# Redesigning a nanobody against a phage morphogenesis protein

The target is the HK97-gp10 family putative phage morphogenesis protein from Bacillus toyonensis.

Target sequence: MGRGSFRIKMNGQKKLALKFRNMTAETNRKVKESTRKHTYMMEREAKIMAPYDTGHLKRSIHSSFHNGGLTGIVTVGAFYGVYLEFGTRYMRPQPFLFPSFLIAKAAYLRDLESIIRRIDD

Starting nanobody, numbered sequentially along the chain: EVQLVESGGGLVQAGGSLRLSCAASGSTFSTSYVGWYRQAPGKQRVVVASISPDGSAAYSNSVKGRFTISRDNAKNTVYLQMNSLKPEDTAVYYCWLITESEELYWGQGTQVTVSS

The two are predicted to dock like this:
């Protein structure tokens, strides 16, 4: 219905082009969905690992999406977050973003590989 | 290819201690990030602790001060010392490892049950 699912008696080339277009749109949607999922996972885990204080640091952690949803970014708005992540001369690092990023990235890449493999079918 | 095997889970009374171990095989452990996640019944899997190749550790706020992550590169093993255990620590604990080439591996999990 919503996909223009009218029954069309056409040569197989038009039918194949429609199927290919639908598979491409579905692949794009799946990639965007996976991007969103793993970006939010990274944000959630960064908030869990963020050192406890007044809650300002946690509230400053936000996700944003770019390139039509194909790119996700987690941002730490509180400036002192960089000192916590990388440490200072007087403070050992307490990395709360980088480990979450690595885990989310690995899961994301595995998800993308699965999506791409289905295309090659 | 890396395989991870957790051990040390079990039943313990509140206030008690457990030490979890996770042995890695088939890869260079010393250059990997390793850590622990846990999943309580009906909840999402959440991060507990991580330790970098250089030994820098990070902890979830809910376990900081009670849990200690450590690594023994000679034995390809990561440990989680869990002290002052609480009923809310009850979960399946999963070991994870991320290689230098950023491949992620998970263990099968070990059950920790803390009774009141």
């Amino acid at each position: 219905m919503g996909r223009g699912s009218f029954r069309i008696k056409m040569n197989g080339q038009k039918k194949l082009a429609l199927k290919f277009r639908n598979m491409t749109a579905e692949t794009n949607r799946k990639v965007k969905e996976s991007t969103r999922k793993h970006t939010y996972m990274m944000e959630r885990e960064a908030k869990i690992m963020a050192p406890y204080d007044t809650g300002h640091l946690k509230r400053s952690i936000h996700s944003s999406f770019h390139n039509g949803g194909l790119t996700g970014i987690v941002t730490v708005g509180a400036f002192y977050g960089v000192y916590l992540e990388f440490g200072t001369r007087y403070m050992r690092p307490q990395p709360f973003l980088f480990p979450s990023f690595l885990i989310a990235k690995a899961a994301y890449l595995r998800d993308l590989e699965s999506i791409i493999r289905r295309i090659d079918d | 290819e890396v395989q991870l095997v957790e051990s040390g889970g079990g039943l313990v009374q509140a206030g008690g201690s457990l030490r979890l171990s996770c042995a890695a095989s088939g890869s260079t452990f010393s250059t990997s990030y390793v850590g622990w996640y846990r999943q309580a019944p009906g909840k999402q899997r959440v991060v507990v602790a991580s330790i970098s190749p250089d030994g820098s550790a990070a902890y979830s706020n809910s376990v900081k001060g009670r849990f200690t992550i450590s690594r023994d590169n000679a034995k390809n093993t990561v440990y989680l010392q869990m002290n002052s255990l609480k009923p809310e620590d009850t979960a399946v604990y999963y070991c994870w490892l991320i290689t230098e080439s950023e491949e992620l591996y998970w263990g099968q999990g070990t059950q920790v049950t803390v009774s009141s």

All structures here are models, and the effects on binding are computed estimates that have not been tested in the laboratory.

## 1. Y59W + E102Y

Y59W + E102Y is predicted to diminish binding sharply. In the starting nanobody, Tyr59 in CDR2 only grazes target Met49, while Glu102 in CDR3 forms a salt bridge with target Lys105. The variant cannot be placed reliably on the target, so its contacts cannot show which mutation is responsible.

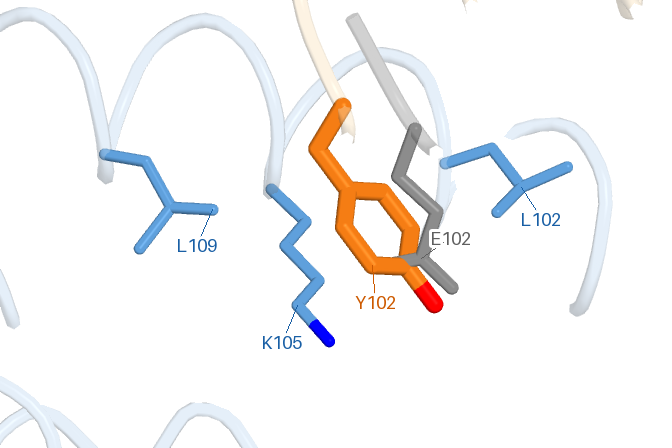
E102Y beside target Leu102, Lys105 and Leu109, with the old side chain gray, the new one orange and target residues blue. Only one of the repeated predictions is pictured each time, with dashes for its possible hydrogen bonds; the text follows the consensus of the predictions, so the two can differ.

## 2. L104A

L104A causes a steep drop in predicted binding. Leu104 in CDR3 rests against target Ala106 and hydrogen-bonds through its backbone to target Arg110. With alanine, no dependable complex emerges. Alanine keeps the same backbone groups, so the likelier loss is leucine's nonpolar bulk.

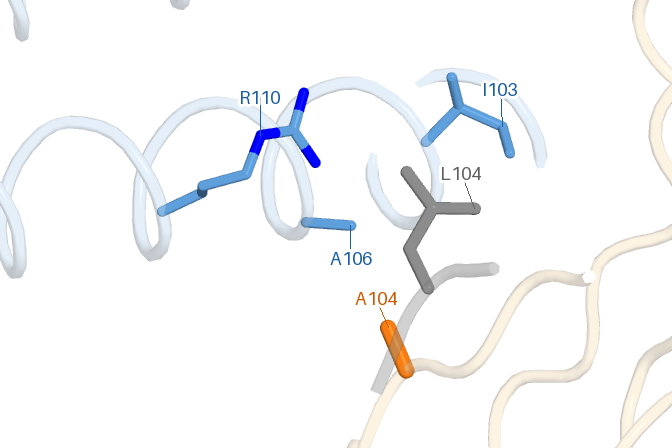
L104A with target Ile103, Ala106 and Arg110.

## 3. S56V + E102Y

S56V + E102Y is predicted to boost binding and becomes the current lead. In CDR2, Ser56 only brushed target Arg92 and Pro93, whereas valine sits against target Pro95. Tyr102 gives up the salt bridge but lies along target Leu102, Lys105 and Leu109. An aromatic ring can cover both leucines and the hydrocarbon stem of lysine. Both mutations add nonpolar contact, and their contributions cannot be separated.

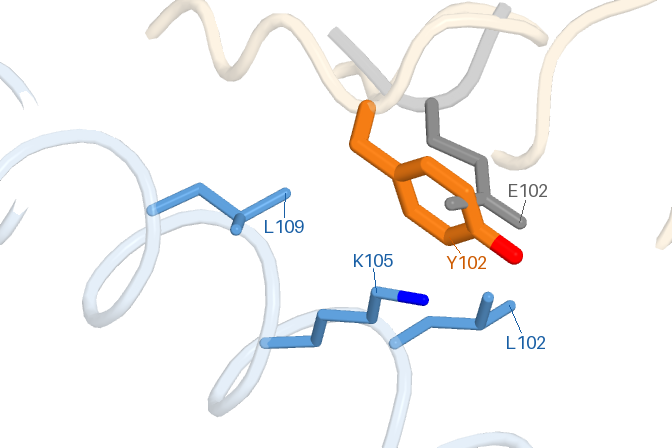
E102Y against target Leu102, Lys105 and Leu109.

## 4. I98V

Predicted binding rises with I98V, which joins the lead. Ile98 in CDR3 touched target Leu102 and Ile103; valine, one carbon smaller, meets target Ala106 instead. The loop may settle more comfortably against this helix, although the contacts alone do not explain the gain.

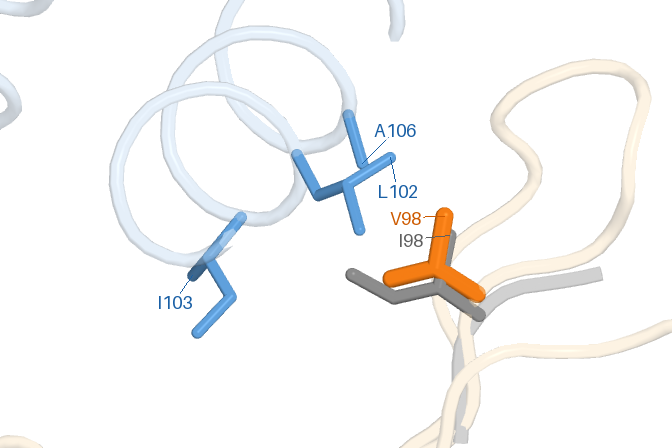
I98V near target Leu102, Ile103 and Ala106.

## 5. S50V + Y59W

The CDR2 pair S50V + Y59W is expected to diminish binding. Ser50 lightly touches target Met49 and Pro99, and valine makes firmer contact with Pro99. Trp59 merely skims target Ile48 and Met49, adding little over tyrosine. Nothing in these contacts accounts for the decline.

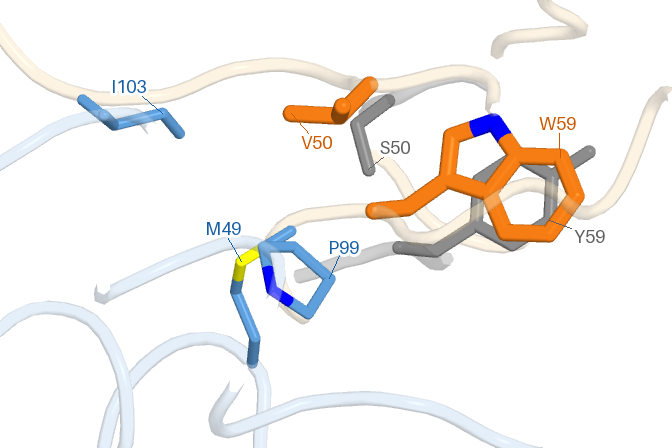
S50V + Y59W near target Met49, Pro99 and Ile103.

## 6. Y59W + L104A

With Y59W + L104A, predicted binding falls sharply. The lead's Tyr59 is marginal to the interface, but its Leu104 lies against target Ala106. The variant has no trustworthy binding position, as happened earlier with L104A alone, which makes that mutation the main suspect.

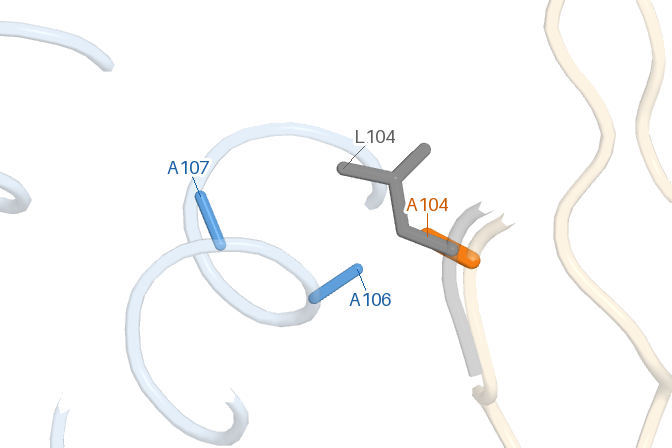
L104A overlaid on the lead's pose, with target Ala106 and Ala107.

## 7. L104A

On its own in the current lead, L104A is again predicted to diminish binding greatly. Leu104's contact with target Ala106 gives way to an uncertain complex. The mutations adopted so far apparently cannot make up for shortening this side chain.

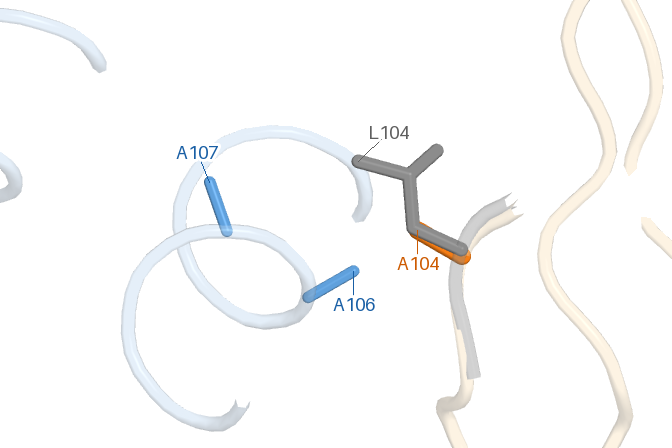
L104A superimposed on the lead's pose beside target Ala106 and Ala107.

## 8. Y33W + L104M

Y33W + L104M brings a large predicted loss of binding. Tyr33 in CDR1 nestles against target Phe98 and Leu102, and Leu104 against target Ala106. The variant yields no convincing pose. Tryptophan may be too bulky, or flexible methionine a poor substitute for branched leucine, but the pair does not distinguish these possibilities.

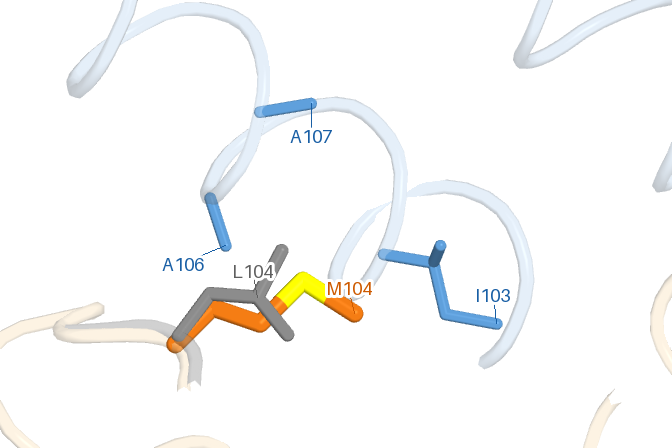
L104M near target Ile103, Ala106 and Ala107.

## 9. A58S + L104A

A58S + L104A is also predicted to diminish binding severely. Ala58 in CDR2 contacts target Pro95 in the lead, while the variant's placement is unresolved. Since removing Leu104 suffices for such a loss, this says little about serine at position 58.

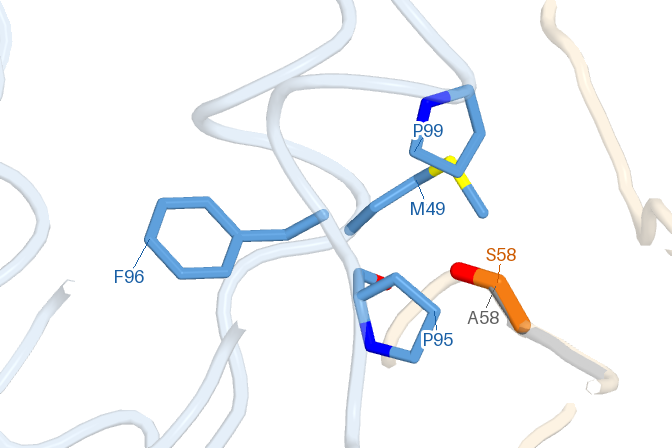
A58S overlaid on the lead's pose, with target Met49, Pro95, Phe96 and Pro99.

## 10. Y59W

Y59W alone leaves predicted binding about the same, and the lead is retained. Tyrosine grazes target Met49, and tryptophan grazes both Ile48 and Met49. Nanobody Val56 also picks up contact with target Pro93, without evident benefit. Position 59 seems too peripheral for a larger ring to help.

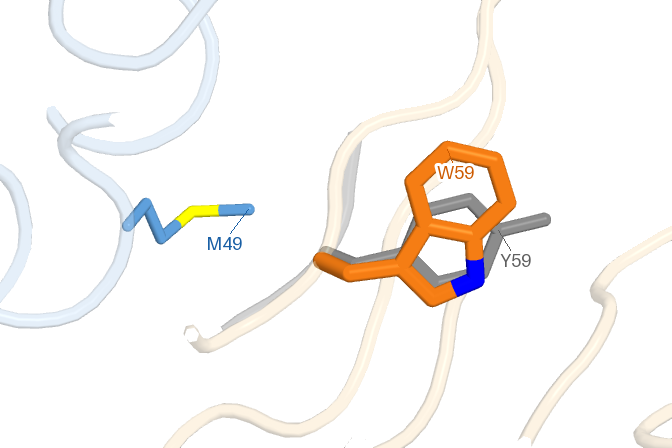
Y59W beside target Met49.

## 11. S50V

By itself, S50V is predicted to diminish binding. Valine again replaces serine's light touch on target Met49 and Pro99 with closer packing against Pro99. This points to S50V as the cause of the loss in variant 5, though the contacts leave the reason unclear.

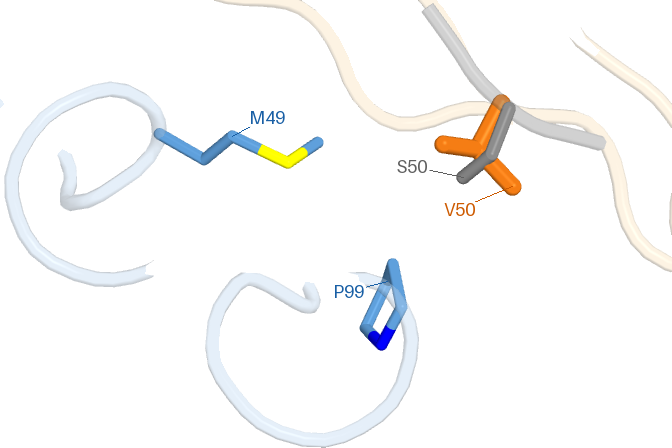
S50V with target Met49 and Pro99.

## 12. S101N

S101N makes no appreciable difference to predicted binding and is not adopted. Neither serine nor asparagine at this CDR3 position keeps a steady contact with the target, so exchanging these small polar residues probably leaves the interface undisturbed.

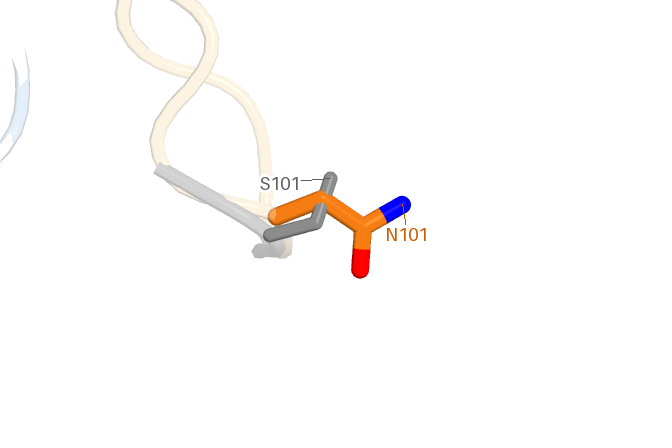
S101N, with no target residue close enough to be drawn.

## 13. S50V + A58S

Together, S50V + A58S are predicted to boost binding, and both enter the lead. Val50 presses against target Pro99 as in earlier variants. Ser58 replaces alanine's nonpolar contact with a hydrogen bond to the backbone of target Pro95, whose carbonyl can accept a bond from the hydroxyl.

Because S50V alone was unfavorable in the same background, adding Ser58 is what reverses the result. Whether serine needs Val50 beside it remains unknown.

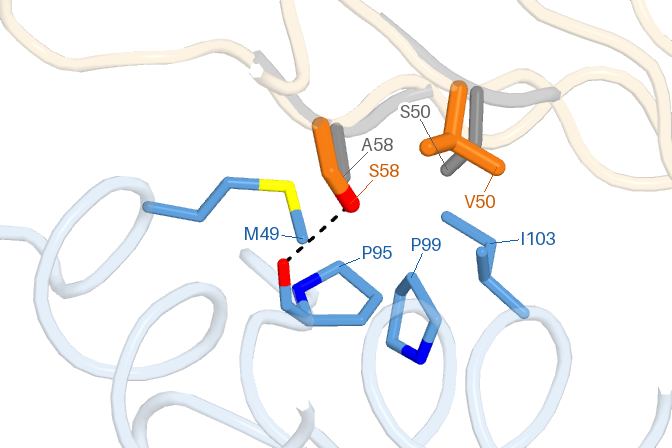
S50V + A58S with target Met49, Pro95, Pro99 and Ile103.

## 14. V98I + L104A

V98I + L104A sharply reduces predicted binding. In the lead, Val98 touches target Ala106, while Leu104 covers target Ala106 and Ala107 and bonds through its backbone to target Arg110. The modeled complex becomes unreliable, as with every Ala104 variant, so restoring the larger Ile98 offers no rescue.

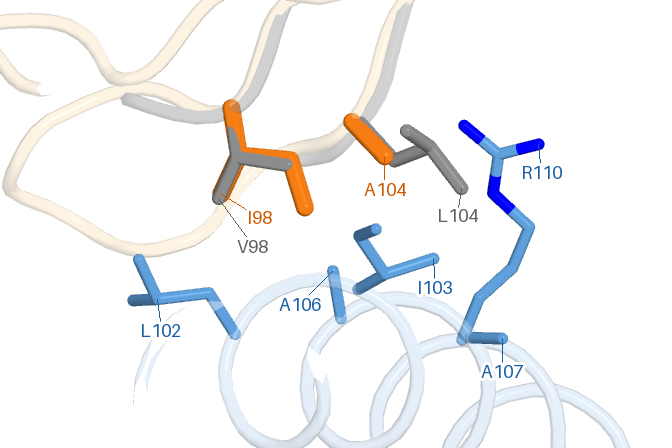
V98I + L104A overlaid on the lead's pose, with target Leu102, Ile103, Ala106, Ala107 and Arg110.

## 15. Y59W

In the updated lead, Y59W leaves predicted binding essentially unchanged and is set aside. Either ring makes only glancing contact with target Ile48 and Met49, even after the neighboring CDR2 mutations.

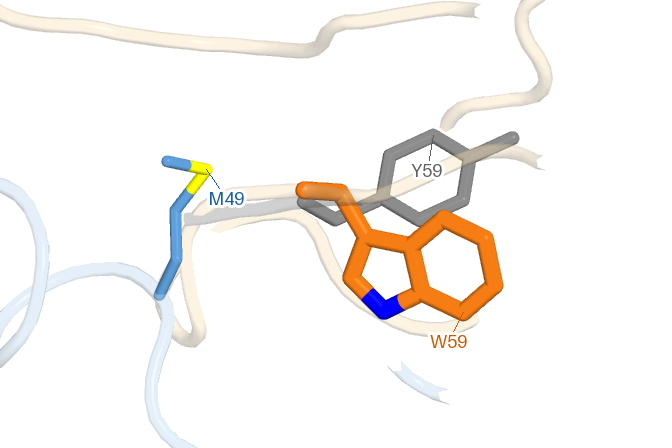
Y59W next to target Met49.

## 16. S58N

S58N is predicted to diminish binding substantially. Asparagine preserves serine's hydrogen bond to the target Pro95 backbone, packs against that proline and adds a bond to the target Met49 backbone. However, framework Tyr37 loses its packing against target Glu45. The longer side chain may shift the nanobody, so that local gains cost it a good fit elsewhere.

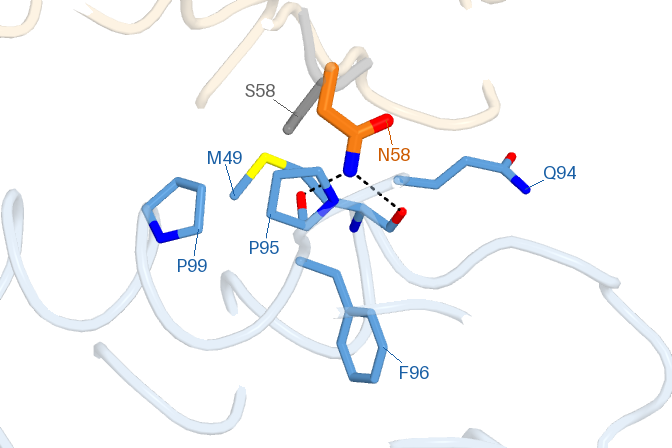
S58N among target Met49, Gln94, Pro95, Phe96 and Pro99.

## 17. V56S + Y102D

A large fall in predicted binding follows V56S + Y102D. Ser56 loses valine's hold on target Pro95 and finds no steady partner. Asp102 forms a salt bridge with target Lys105 and still touches target Leu109, but loses tyrosine's contacts with target Leu102 and Ala106. As in variant 3, nonpolar coverage appears more valuable than the charge pair, though neither position is isolated.

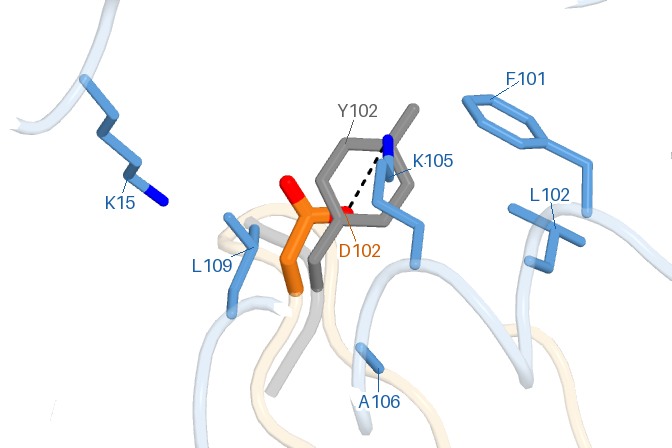
Y102D with target Lys15, Phe101, Leu102, Lys105, Ala106 and Leu109.

## 18. W96I

W96I is predicted to boost binding and is carried forward. At the base of CDR3, both tryptophan and isoleucine lie against target Ile103, while nanobody Val98 loses its contact with target Ala106. A compact aliphatic side chain may fit here more easily, but the contacts give no clear explanation.

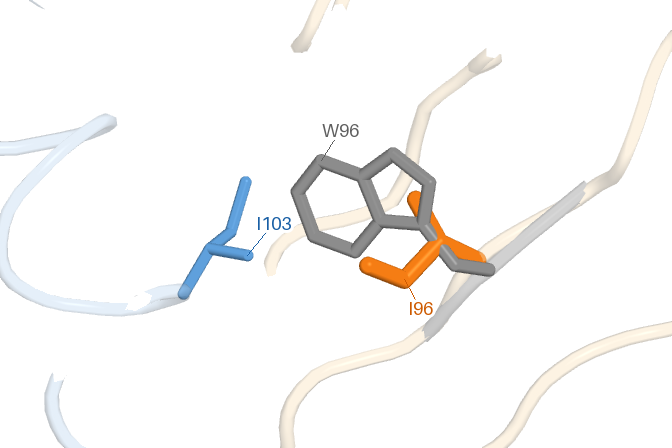
W96I against target Ile103.

## The resulting design

Variant 18 is the best design overall, carrying S50V + S56V + A58S + W96I + I98V + E102Y. Its interface is modeled with confidence, and it is predicted to bind far better than the starting nanobody.

Final sequence: EVQLVESGGGLVQAGGSLRLSCAASGSTFSTSYVGWYRQAPGKQRVVVAVISPDGVASYSNSVKGRFTISRDNAKNTVYLQMNSLKPEDTAVYYCILVTESYELYWGQGTQVTVSS

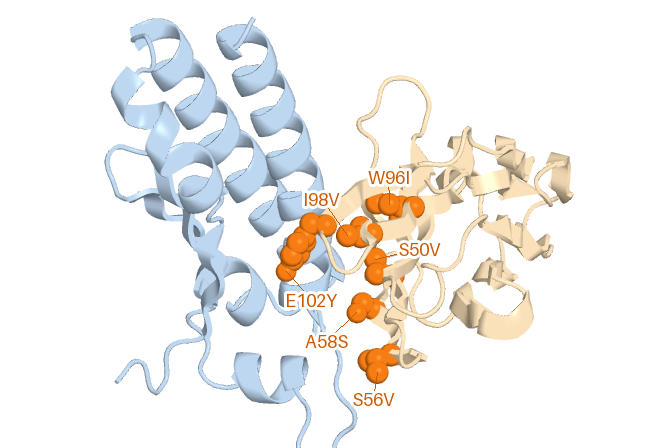
The final complex, with the target pale blue, the nanobody pale orange and side chains that differ from the start as orange spheres.

## What this target wants from a binder

The predictions favor broad nonpolar coverage of the target helix running from Phe98 to Arg110. On the nanobody, that means Tyr33 against Phe98 and Leu102, Ile96 against Ile103, and aromatic Tyr102 across Leu102, Lys105, Ala106 and Leu109. Nanobody Leu104, beside target Ala107 and Arg110, has the strongest evidence for being retained. Valine is preferred to isoleucine at nanobody position 98.

Around target Pro95 and Pro99, the models favor compact CDR2 side chains: Val56 for packing, Ser58 for a hydrogen bond to the target backbone, and Val50 only when accompanied by Ser58.

The framework also carries part of the modeled interface, although these residues were never varied. Nanobody Tyr37 meets target Glu45 and Ile103, Val47 rests on target Glu45, Ile48 and Met49, and Asn61 hydrogen-bonds to the backbone of target Ile48 and Ala50.

The predictions argue against alanine at nanobody position 104, asparagine at 58, and the pairs Y33W + L104M and V56S + Y102D. The substitutions tried at 59 and 101 offer no expected gain. Overall, side chains that fit this surface appear to matter more than added bulk or extra polar bonds.